The target is the putative septation protein SpoVG from Bacillota.

Target sequence: MTITDIRVRKIYPTGKMRGIVSVTFDDEFVVHDIKVIEGQNGFFIAMPSRKTPEGEFKDICHPIKSEMRKMMQDAVLAAYDEAAKAQKEEENNQDQENESHTLEVDYEEE

Starting minibinder sequence: SKEMKKLLKELKQSYPAFLAAIEEYEDKLEGGDADAAYDIMGLYYKYLDEADPSKKEKMRKNIGILKDFIEKLKQ

The predicted pose of the binder on its target:
């Protein structure tokens, strides 16, 4: 199986849970709600899970082979890092634009 | 919390190389620290890659216990 798309859905600026990601395999299958987590020993991913009728949380899917888990983790973390950098740059540009455009007209559409 | 103490005891027995780190997390988990639960989850995923197949199902169950703990703290 090959990863063909990664979509970073949310980025959280604080806390250990840093993001939510969707991963598409072979342009045919998507897994939603993969979590990006910052642990003490580095970033890792956690699989989507749900509460069972017995009250336990259980992963609804998981990689079977360690090579698959490492490949998914490396790809998702690379996509997360790119998206987090882009969001930070967008915030900095917005702050600069607000300062530069404080004196501009509010009706800049079209 | 009682489930967390059992989980930590099992981790200590399975992975003594992390014994000192686990002891640090015990106090934090008793205080309801979600960040400590995320850190322990990372340890479980790290060792899942190297564990005997016979241990992996139990390790995945313990990951579920950590997720349940974290979800309860959000409520």
């Amino acid at each position: 199986m090959t990863i063909t798309d990664i979509r970073v859905r949310k980025i959280y600026p604080t806390g250990k849970m840093r993001g939510i990601v969707s991963v598409t395999f072979d342009d045919e299958f998507v897994v939603h709600d993969i979590k990006v987590i910052e642990g003490q020993n580095g970033f890792f991913i956690a699989m989507p899970s749900r509460k069972t009728p017995e009250g336990e949380f259980k992963d609804i899917c998981h990689p079977i082979k360690s090579e698959m888990r490492k490949m998914m983790q490396d790809a998702v973390l690379a996509a997360y890092d790119e998206a987090a950098k882009a969001q930070k740059e967008e915030e900095n540009n917005q702050d600069q634009e607000n300062e530069s455009h404080t004196l501009e007209v509010d009706y800049e559409e079209e | 919390s009682k489930e967390m103490k059992k989980l930590l005891k099992e981790l200590k027995q399975s992975y003594p190389a992390f014994l000192a780190a686990i002891e640090e997390y015990e106090d934090k988990l008793e205080g309801g620290d979600a960040d400590a639960a995320y850190d322990i989850m990372g340890l479980y995923y790290k060792y899942l890659d190297e564990a005997d197949p016979s241990k992996k199902e139990k390790m995945r169950k313990n990951i579920g216990i950590l997720k349940d703990f974290i979800e309860k703290l959000k409520q």

All structures and outcomes here are computed by a structural model: plausible, but unverified by measurement.

## Design 1: Asp49Leu

Asp49, in the binder's third helix, lies against target Ser66, Arg69 and Lys70 and forms a salt bridge with Arg69. What Asp49Leu produces is much weaker predicted binding. The model cannot place the variant reliably, probably because leucine offers no charge to this basic patch. The starting sequence remains the working design.

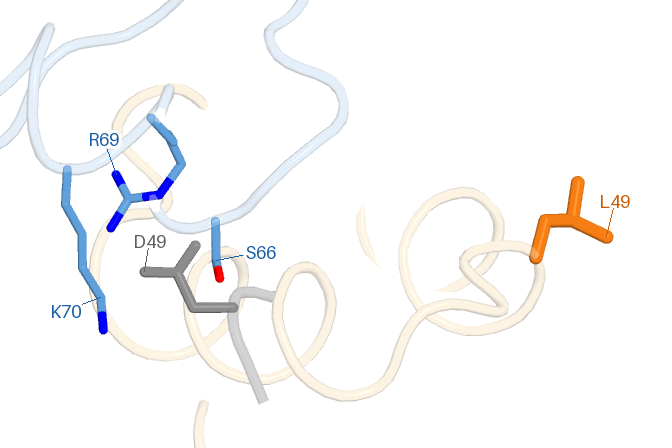
Asp49Leu overlaid on the earlier pose, with the old side chain gray, the new one orange, and target Ser66, Arg69 and Lys70 blue. Throughout, dashed lines are the polar contacts of just the one model drawn; a bond that most other predictions lack is treated as absent in the text.

## Design 2: Met59Leu

Binder Met59, in the fourth helix, has no steady contact with the target. Benchmarked against the working design, Met59Leu ranks higher for predicted binding and is carried forward. Leucine makes no lasting contact either, but binder Tyr45 now meets target Arg69 and loses its hydrogen bond to target Asp59, while binder Asp49 stops packing against target Ser66. The benefit may come indirectly, through how the binder's helices settle together.

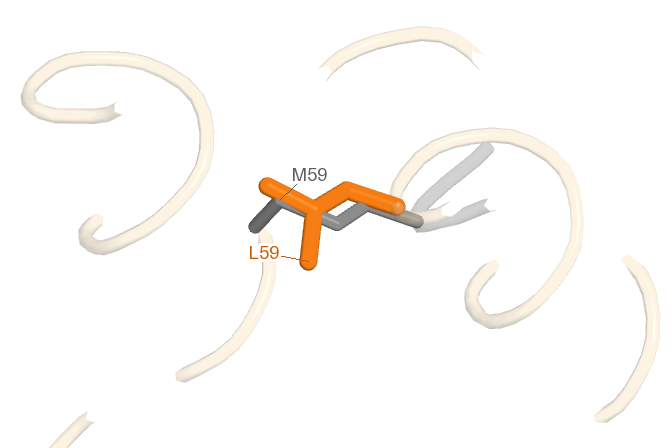
Met59Leu, with no target residue close enough to draw.

## Design 3: Glu3Lys

Glu3 sits in the binder's first helix, off the interface. Scoring Glu3Lys suggests essentially unchanged binding in the model. Lysine also stays clear of the target, which likely explains why reversing the charge matters so little. Glu3 is retained.

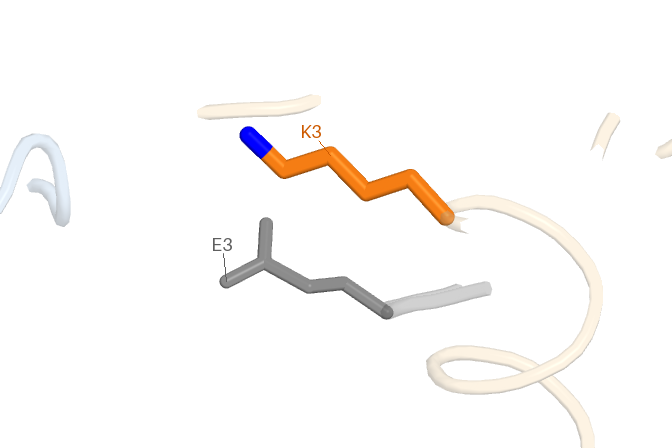
Glu3Lys, with the old binder overlaid on the new pose and no target residue near enough to show.

## Design 4: Leu19Ala, Tyr25Leu and Tyr38Phe

In the binder's second helix, Leu19 has no steady target contact, while Tyr25 rests on target Gln40 and hydrogen-bonds to it. Tyr38, in the third helix, packs against target Lys16, Met17 and Ile37. In the variant combining Leu19Ala, Tyr25Leu and Tyr38Phe, predicted recognition of the target is better, and all three enter the working design.

Ala19 remains off the interface, Leu25 touches Gln40 without the hydrogen bond, and Phe38 keeps Lys16 and Ile37 but loses Met17. Binder Arg60 also gains a hydrogen bond to the backbone of target Ile64. Since the replacements arrive together, none can be credited individually.

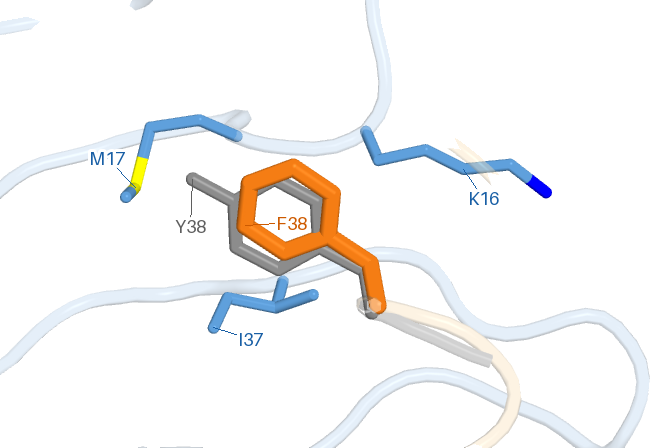
Tyr38Phe beside target Lys16, Met17 and Ile37.

## Design 5: Leu25Thr

Binder Leu25 leans on Gln40, in a target loop. It would seem that Leu25Thr leaves predicted affinity lower. Threonine only grazes Gln40, and a new hydrogen bond to that residue from binder Glu24 evidently does not compensate. Leucine probably has the reach and nonpolar surface to cover the glutamine, and it stays.

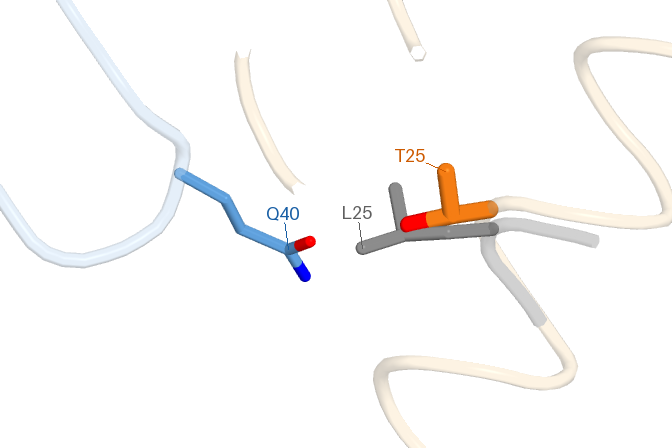
Leu25Thr next to target Gln40.

## Design 6: Asp49Leu

In the current working design, binder Asp49 contacts target Arg69 and Lys70, keeps its salt bridge to Arg69, and hydrogen-bonds through its backbone to target Ser66. If you make Asp49Leu in this background, predicted binding drops sharply. Leucine preserves the backbone bond and lies against Ser66 and Arg69, but the salt bridge and Lys70 contact disappear. Nonpolar packing appears a poor substitute for charge pairing, so Asp49 stays.

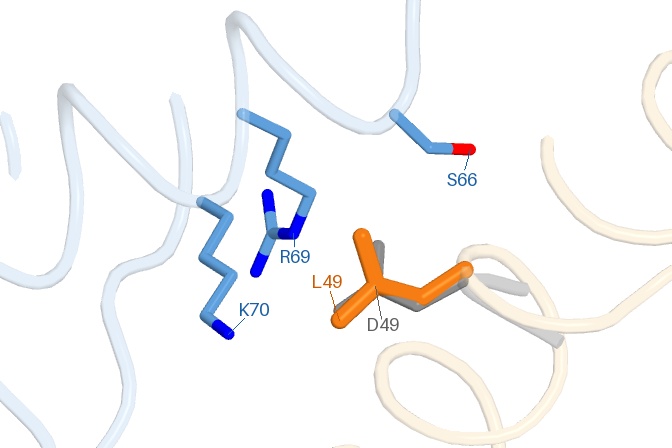
Asp49Leu among target Ser66, Arg69 and Lys70.

## Design 7: Leu11Ile

Leu11, in the binder's first helix, makes no sustained target contact. What Leu11Ile produces is far weaker computed binding, and it is dropped. Isoleucine is likewise off the interface, so contacts do not explain the loss. Its branch close to the backbone might disturb the helix or the binder's internal packing.

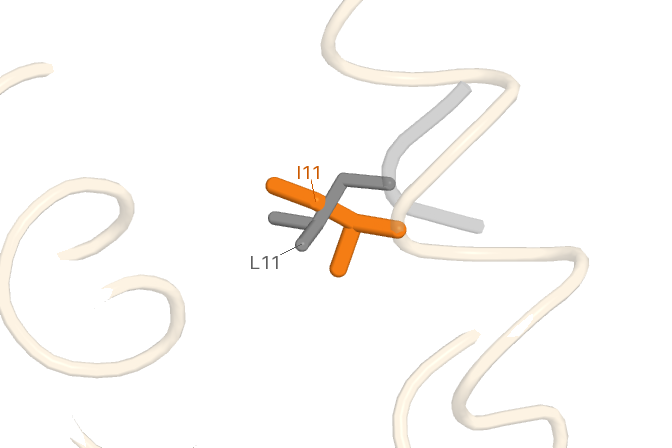
Leu11Ile, with no target residue within drawing range.

## Design 8: Asp68Gly

Asp68, in the binder's fourth helix, packs against target Phe57. Benchmarked against the working design, Asp68Gly ranks higher for modelled binding and is adopted. Glycine only brushes target Gly55 and Phe57, but binder Gly64 gains a backbone-to-backbone hydrogen bond with Phe57, and binder Ile65 meets target Glu56. Removing the side chain probably lets the helix approach this target strand, and may also relieve repulsion from Glu56.

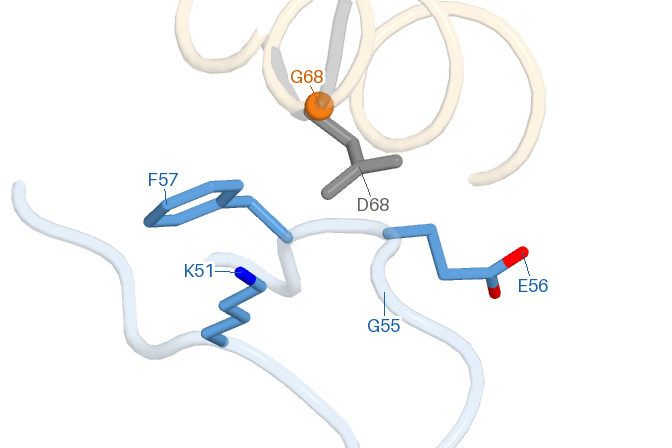
Asp68Gly near target Lys51, Gly55, Glu56 and Phe57.

## Design 9: Asp49Gln

Binder Asp49 still pairs with target Arg69, touches Lys70 and bonds through its backbone to Ser66. Scoring Asp49Gln suggests much poorer predicted binding, so aspartate is kept. Glutamine holds only Ser66, and binder Arg60 loses its bond to the backbone of target Ile64. With polar glutamine and nonpolar leucine both falling short, the negative charge looks like the important feature.

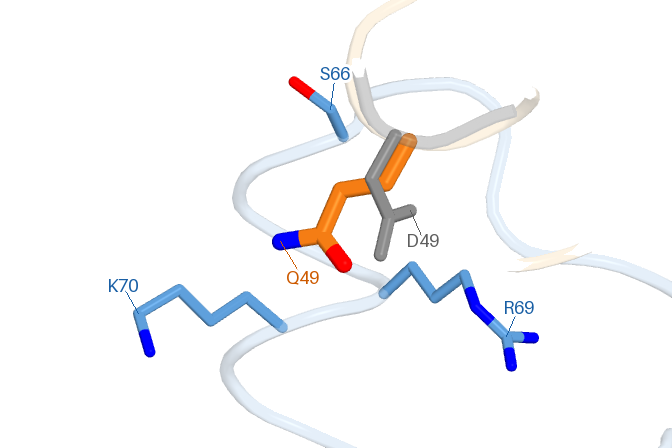
Asp49Gln facing target Ser66, Arg69 and Lys70.

## Design 10: Arg60Lys

Arg60, in the binder's fourth helix, lies against target His62 and hydrogen-bonds to the backbone of Pro63 and Ile64 in the same loop. In the Arg60Lys variant, modelled recognition of the target is far poorer. Lysine hydrogen-bonds to His62 but loses the backbone bonds. The charge is unchanged, so arginine's broad guanidinium group, able to donate in several directions, is probably what suits this loop. Arg60 remains.

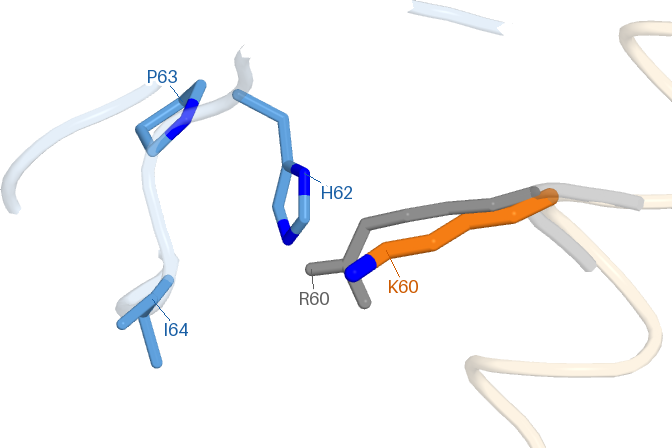
Arg60Lys beside target His62, Pro63 and Ile64.

## Design 11: Met41Ile

Met41, in the binder's third helix, nestles against Ile37 and Phe44 on the target's strands. It would seem that Met41Ile leaves computed affinity much lower. Isoleucine keeps Phe44 but loses Ile37. Both side chains are hydrophobic, so methionine's length and flexibility likely let it span the patch. The working design keeps Met41.

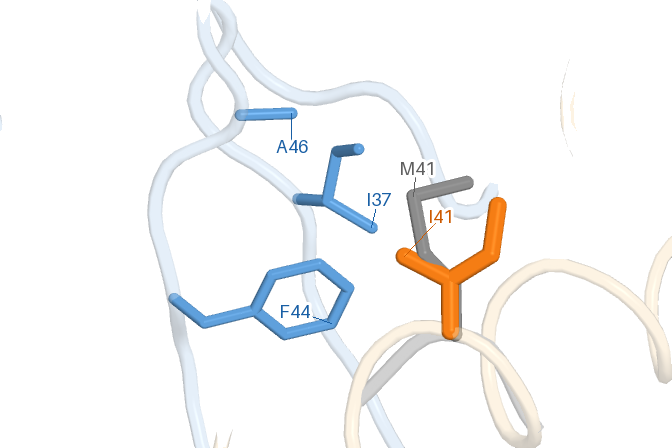
Met41Ile with target Ile37, Phe44 and Ala46.

## Design 12: Asp39Tyr

Asp39, in the binder's third helix, forms a salt bridge with target Lys16, packs against target Gln40 and hydrogen-bonds to its backbone. If you make Asp39Tyr, predicted binding falls steeply, and the replacement is discarded. No dependable bound arrangement emerges. A bulky neutral ring presumably cannot reproduce the compact carboxylate's link between these target loops.

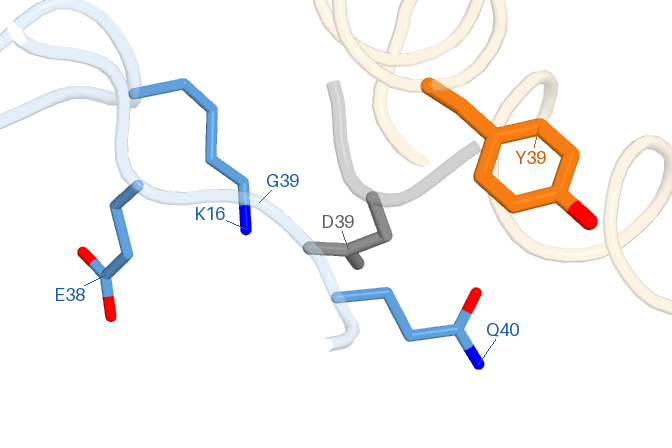
Asp39Tyr near target Lys16, Glu38, Gly39 and Gln40.

## Design 13: Lys67Pro

Lys67, in the binder's fourth helix, lies along target Phe57, pairs with target Asp59 and hydrogen-bonds to the backbone of target Met47. What Lys67Pro produces is much weaker expected binding, with no trustworthy model of the complex. Proline lacks lysine's reach and charge and tends to break helices, so lost contacts and a distorted fold could both contribute. Lys67 stays.

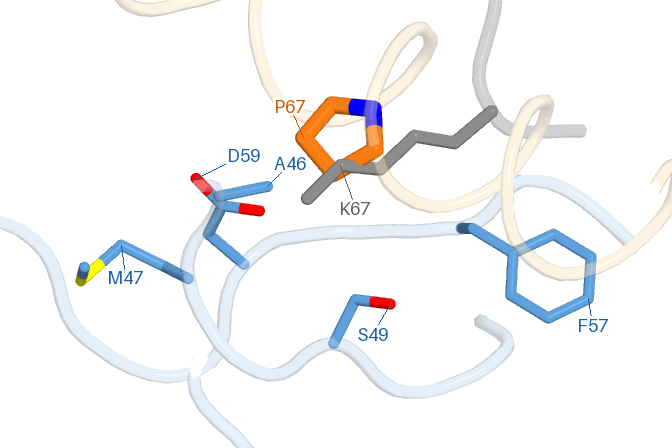
Lys67Pro with target Met47, Phe57 and Asp59 among its neighbours.

## Design 14: Lys28Ser

Lys28, in the binder's second helix, makes only glancing contact with target Gln40. Benchmarked against the working design, Lys28Ser ranks about equally for predicted binding. Serine has no steady contact, which suggests that the lysine's light touch contributes little. The replacement is not carried forward.

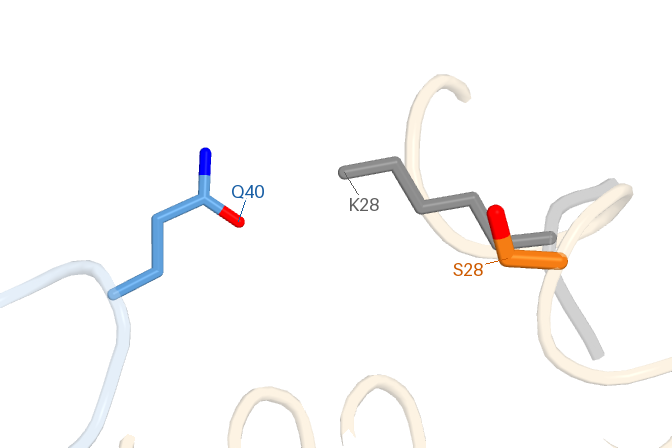
Lys28Ser near target Gln40.

## Design 15: Gly42Ile

Gly42, in the binder's third helix, just skims target Phe44. Scoring Gly42Ile suggests far poorer binding, and the model finds no convincing placement. The helix probably passes too close to the target to admit a branched side chain: a sparse contact need not mean spare room. Glycine is retained.

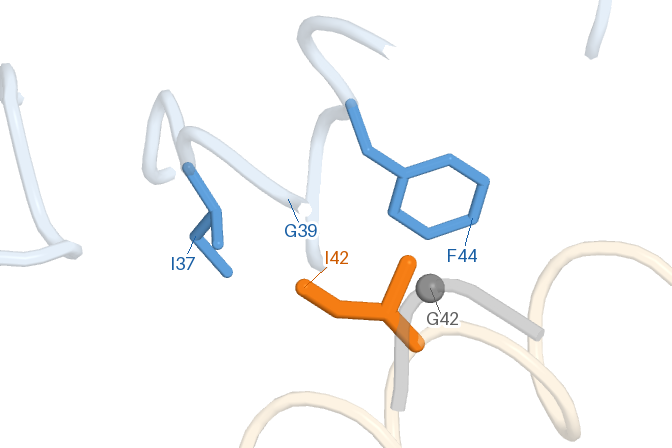
Gly42Ile beside target Ile37, Gly39 and Phe44.

## Design 16: Phe18Leu

Phe18, in a binder loop, lightly touches target Asn41. In the Phe18Leu variant, predicted recognition is poorer, so phenylalanine stays. Leucine makes no lasting target contact. Losing so faint a touch hardly explains the result, and the ring may also support the binder's own structure.

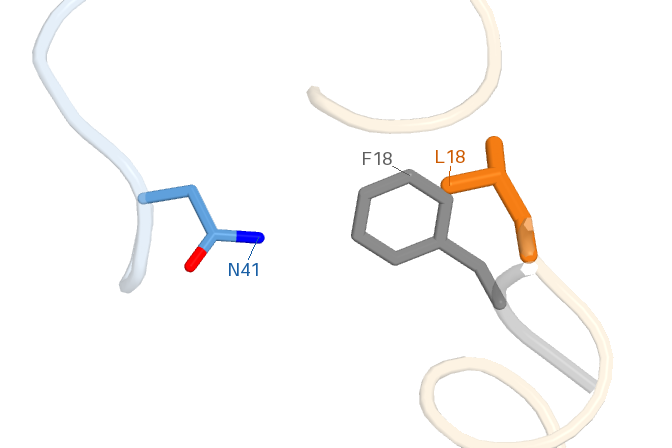
Phe18Leu near target Asn41.

## Design 17: Asp39Glu

Binder Asp39 links the side chain of target Lys16 with the backbone of target Gln40. It would seem that Asp39Glu leaves modelled affinity far lower. Glutamate keeps the backbone bond and packs against target Gly39 and Gln40, but the salt bridge is gone. Its extra methylene probably misplaces the charge; together with the tyrosine result, this points to a need for a short acidic side chain. Asp39 remains.

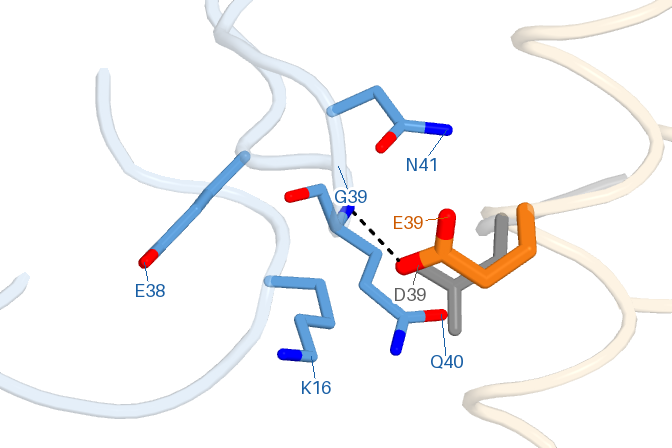
Asp39Glu among target Lys16, Gly39, Gln40 and Asn41.

## Design 18: Phe38Tyr

Binder Phe38 rests on target Lys16 and Ile37. If you make Phe38Tyr, restoring the starting residue, predicted binding goes up, and the working design takes it on. Tyrosine regains target Met17, probably through the added reach of its hydroxyl. This suggests that Design 4 owed its gain to Leu19Ala, Tyr25Leu or both, although the background has since changed.

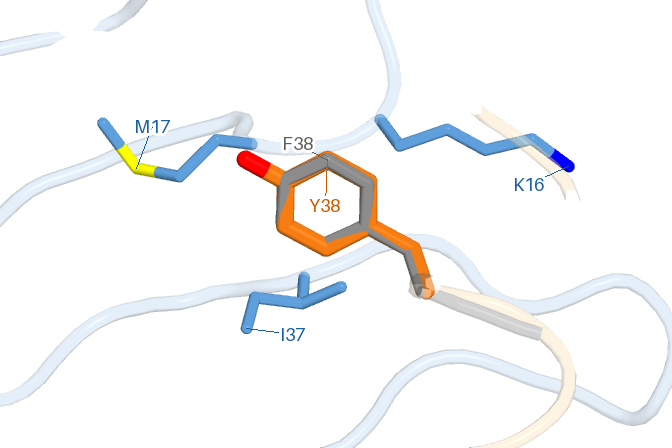
Phe38Tyr against target Lys16, Met17 and Ile37.

## What the target wants

The best design overall carries Leu19Ala, Tyr25Leu, Met59Leu and Asp68Gly. It has a confidently modelled interface and is predicted to bind far better than the starting binder.

Final sequence: SKEMKKLLKELKQSYPAFAAAIEELEDKLEGGDADAAYDIMGLYYKYLDEADPSKKEKLRKNIGILKGFIEKLKQ

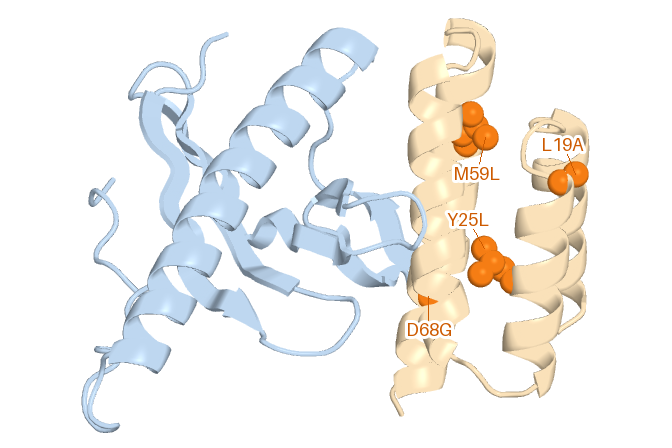
The final complex, with the target pale blue, the binder pale orange and side chains that differ from the start as orange spheres.

The predictions favor an interface carried by the binder's third and fourth helices, with precisely placed charges. These are binder Asp39 for target Lys16 and the Gln40 backbone, binder Asp49 for target Arg69, binder Arg60 for the target loop from His62 to Ile64, and binder Lys67 for target Asp59 and the Met47 backbone, though only proline was tried there.

For packing, they favor binder Tyr38 against target Lys16, Met17 and Ile37, flexible Met41 against target Phe44, and leucine over threonine at binder position 25 against target Gln40. Glycine at binder positions 42 and 68 appears to allow a close approach. Binder Asp35, Tyr45 and Glu71 also contact the target but were never varied.

The predictions argue against neutralizing either tested aspartate, adding bulk at binder position 42 or putting proline at 67. They also caution against trusting conservative replacements: Asp39Glu, Arg60Lys, Met41Ile and even Leu11Ile, away from the interface, all cost heavily in computed binding.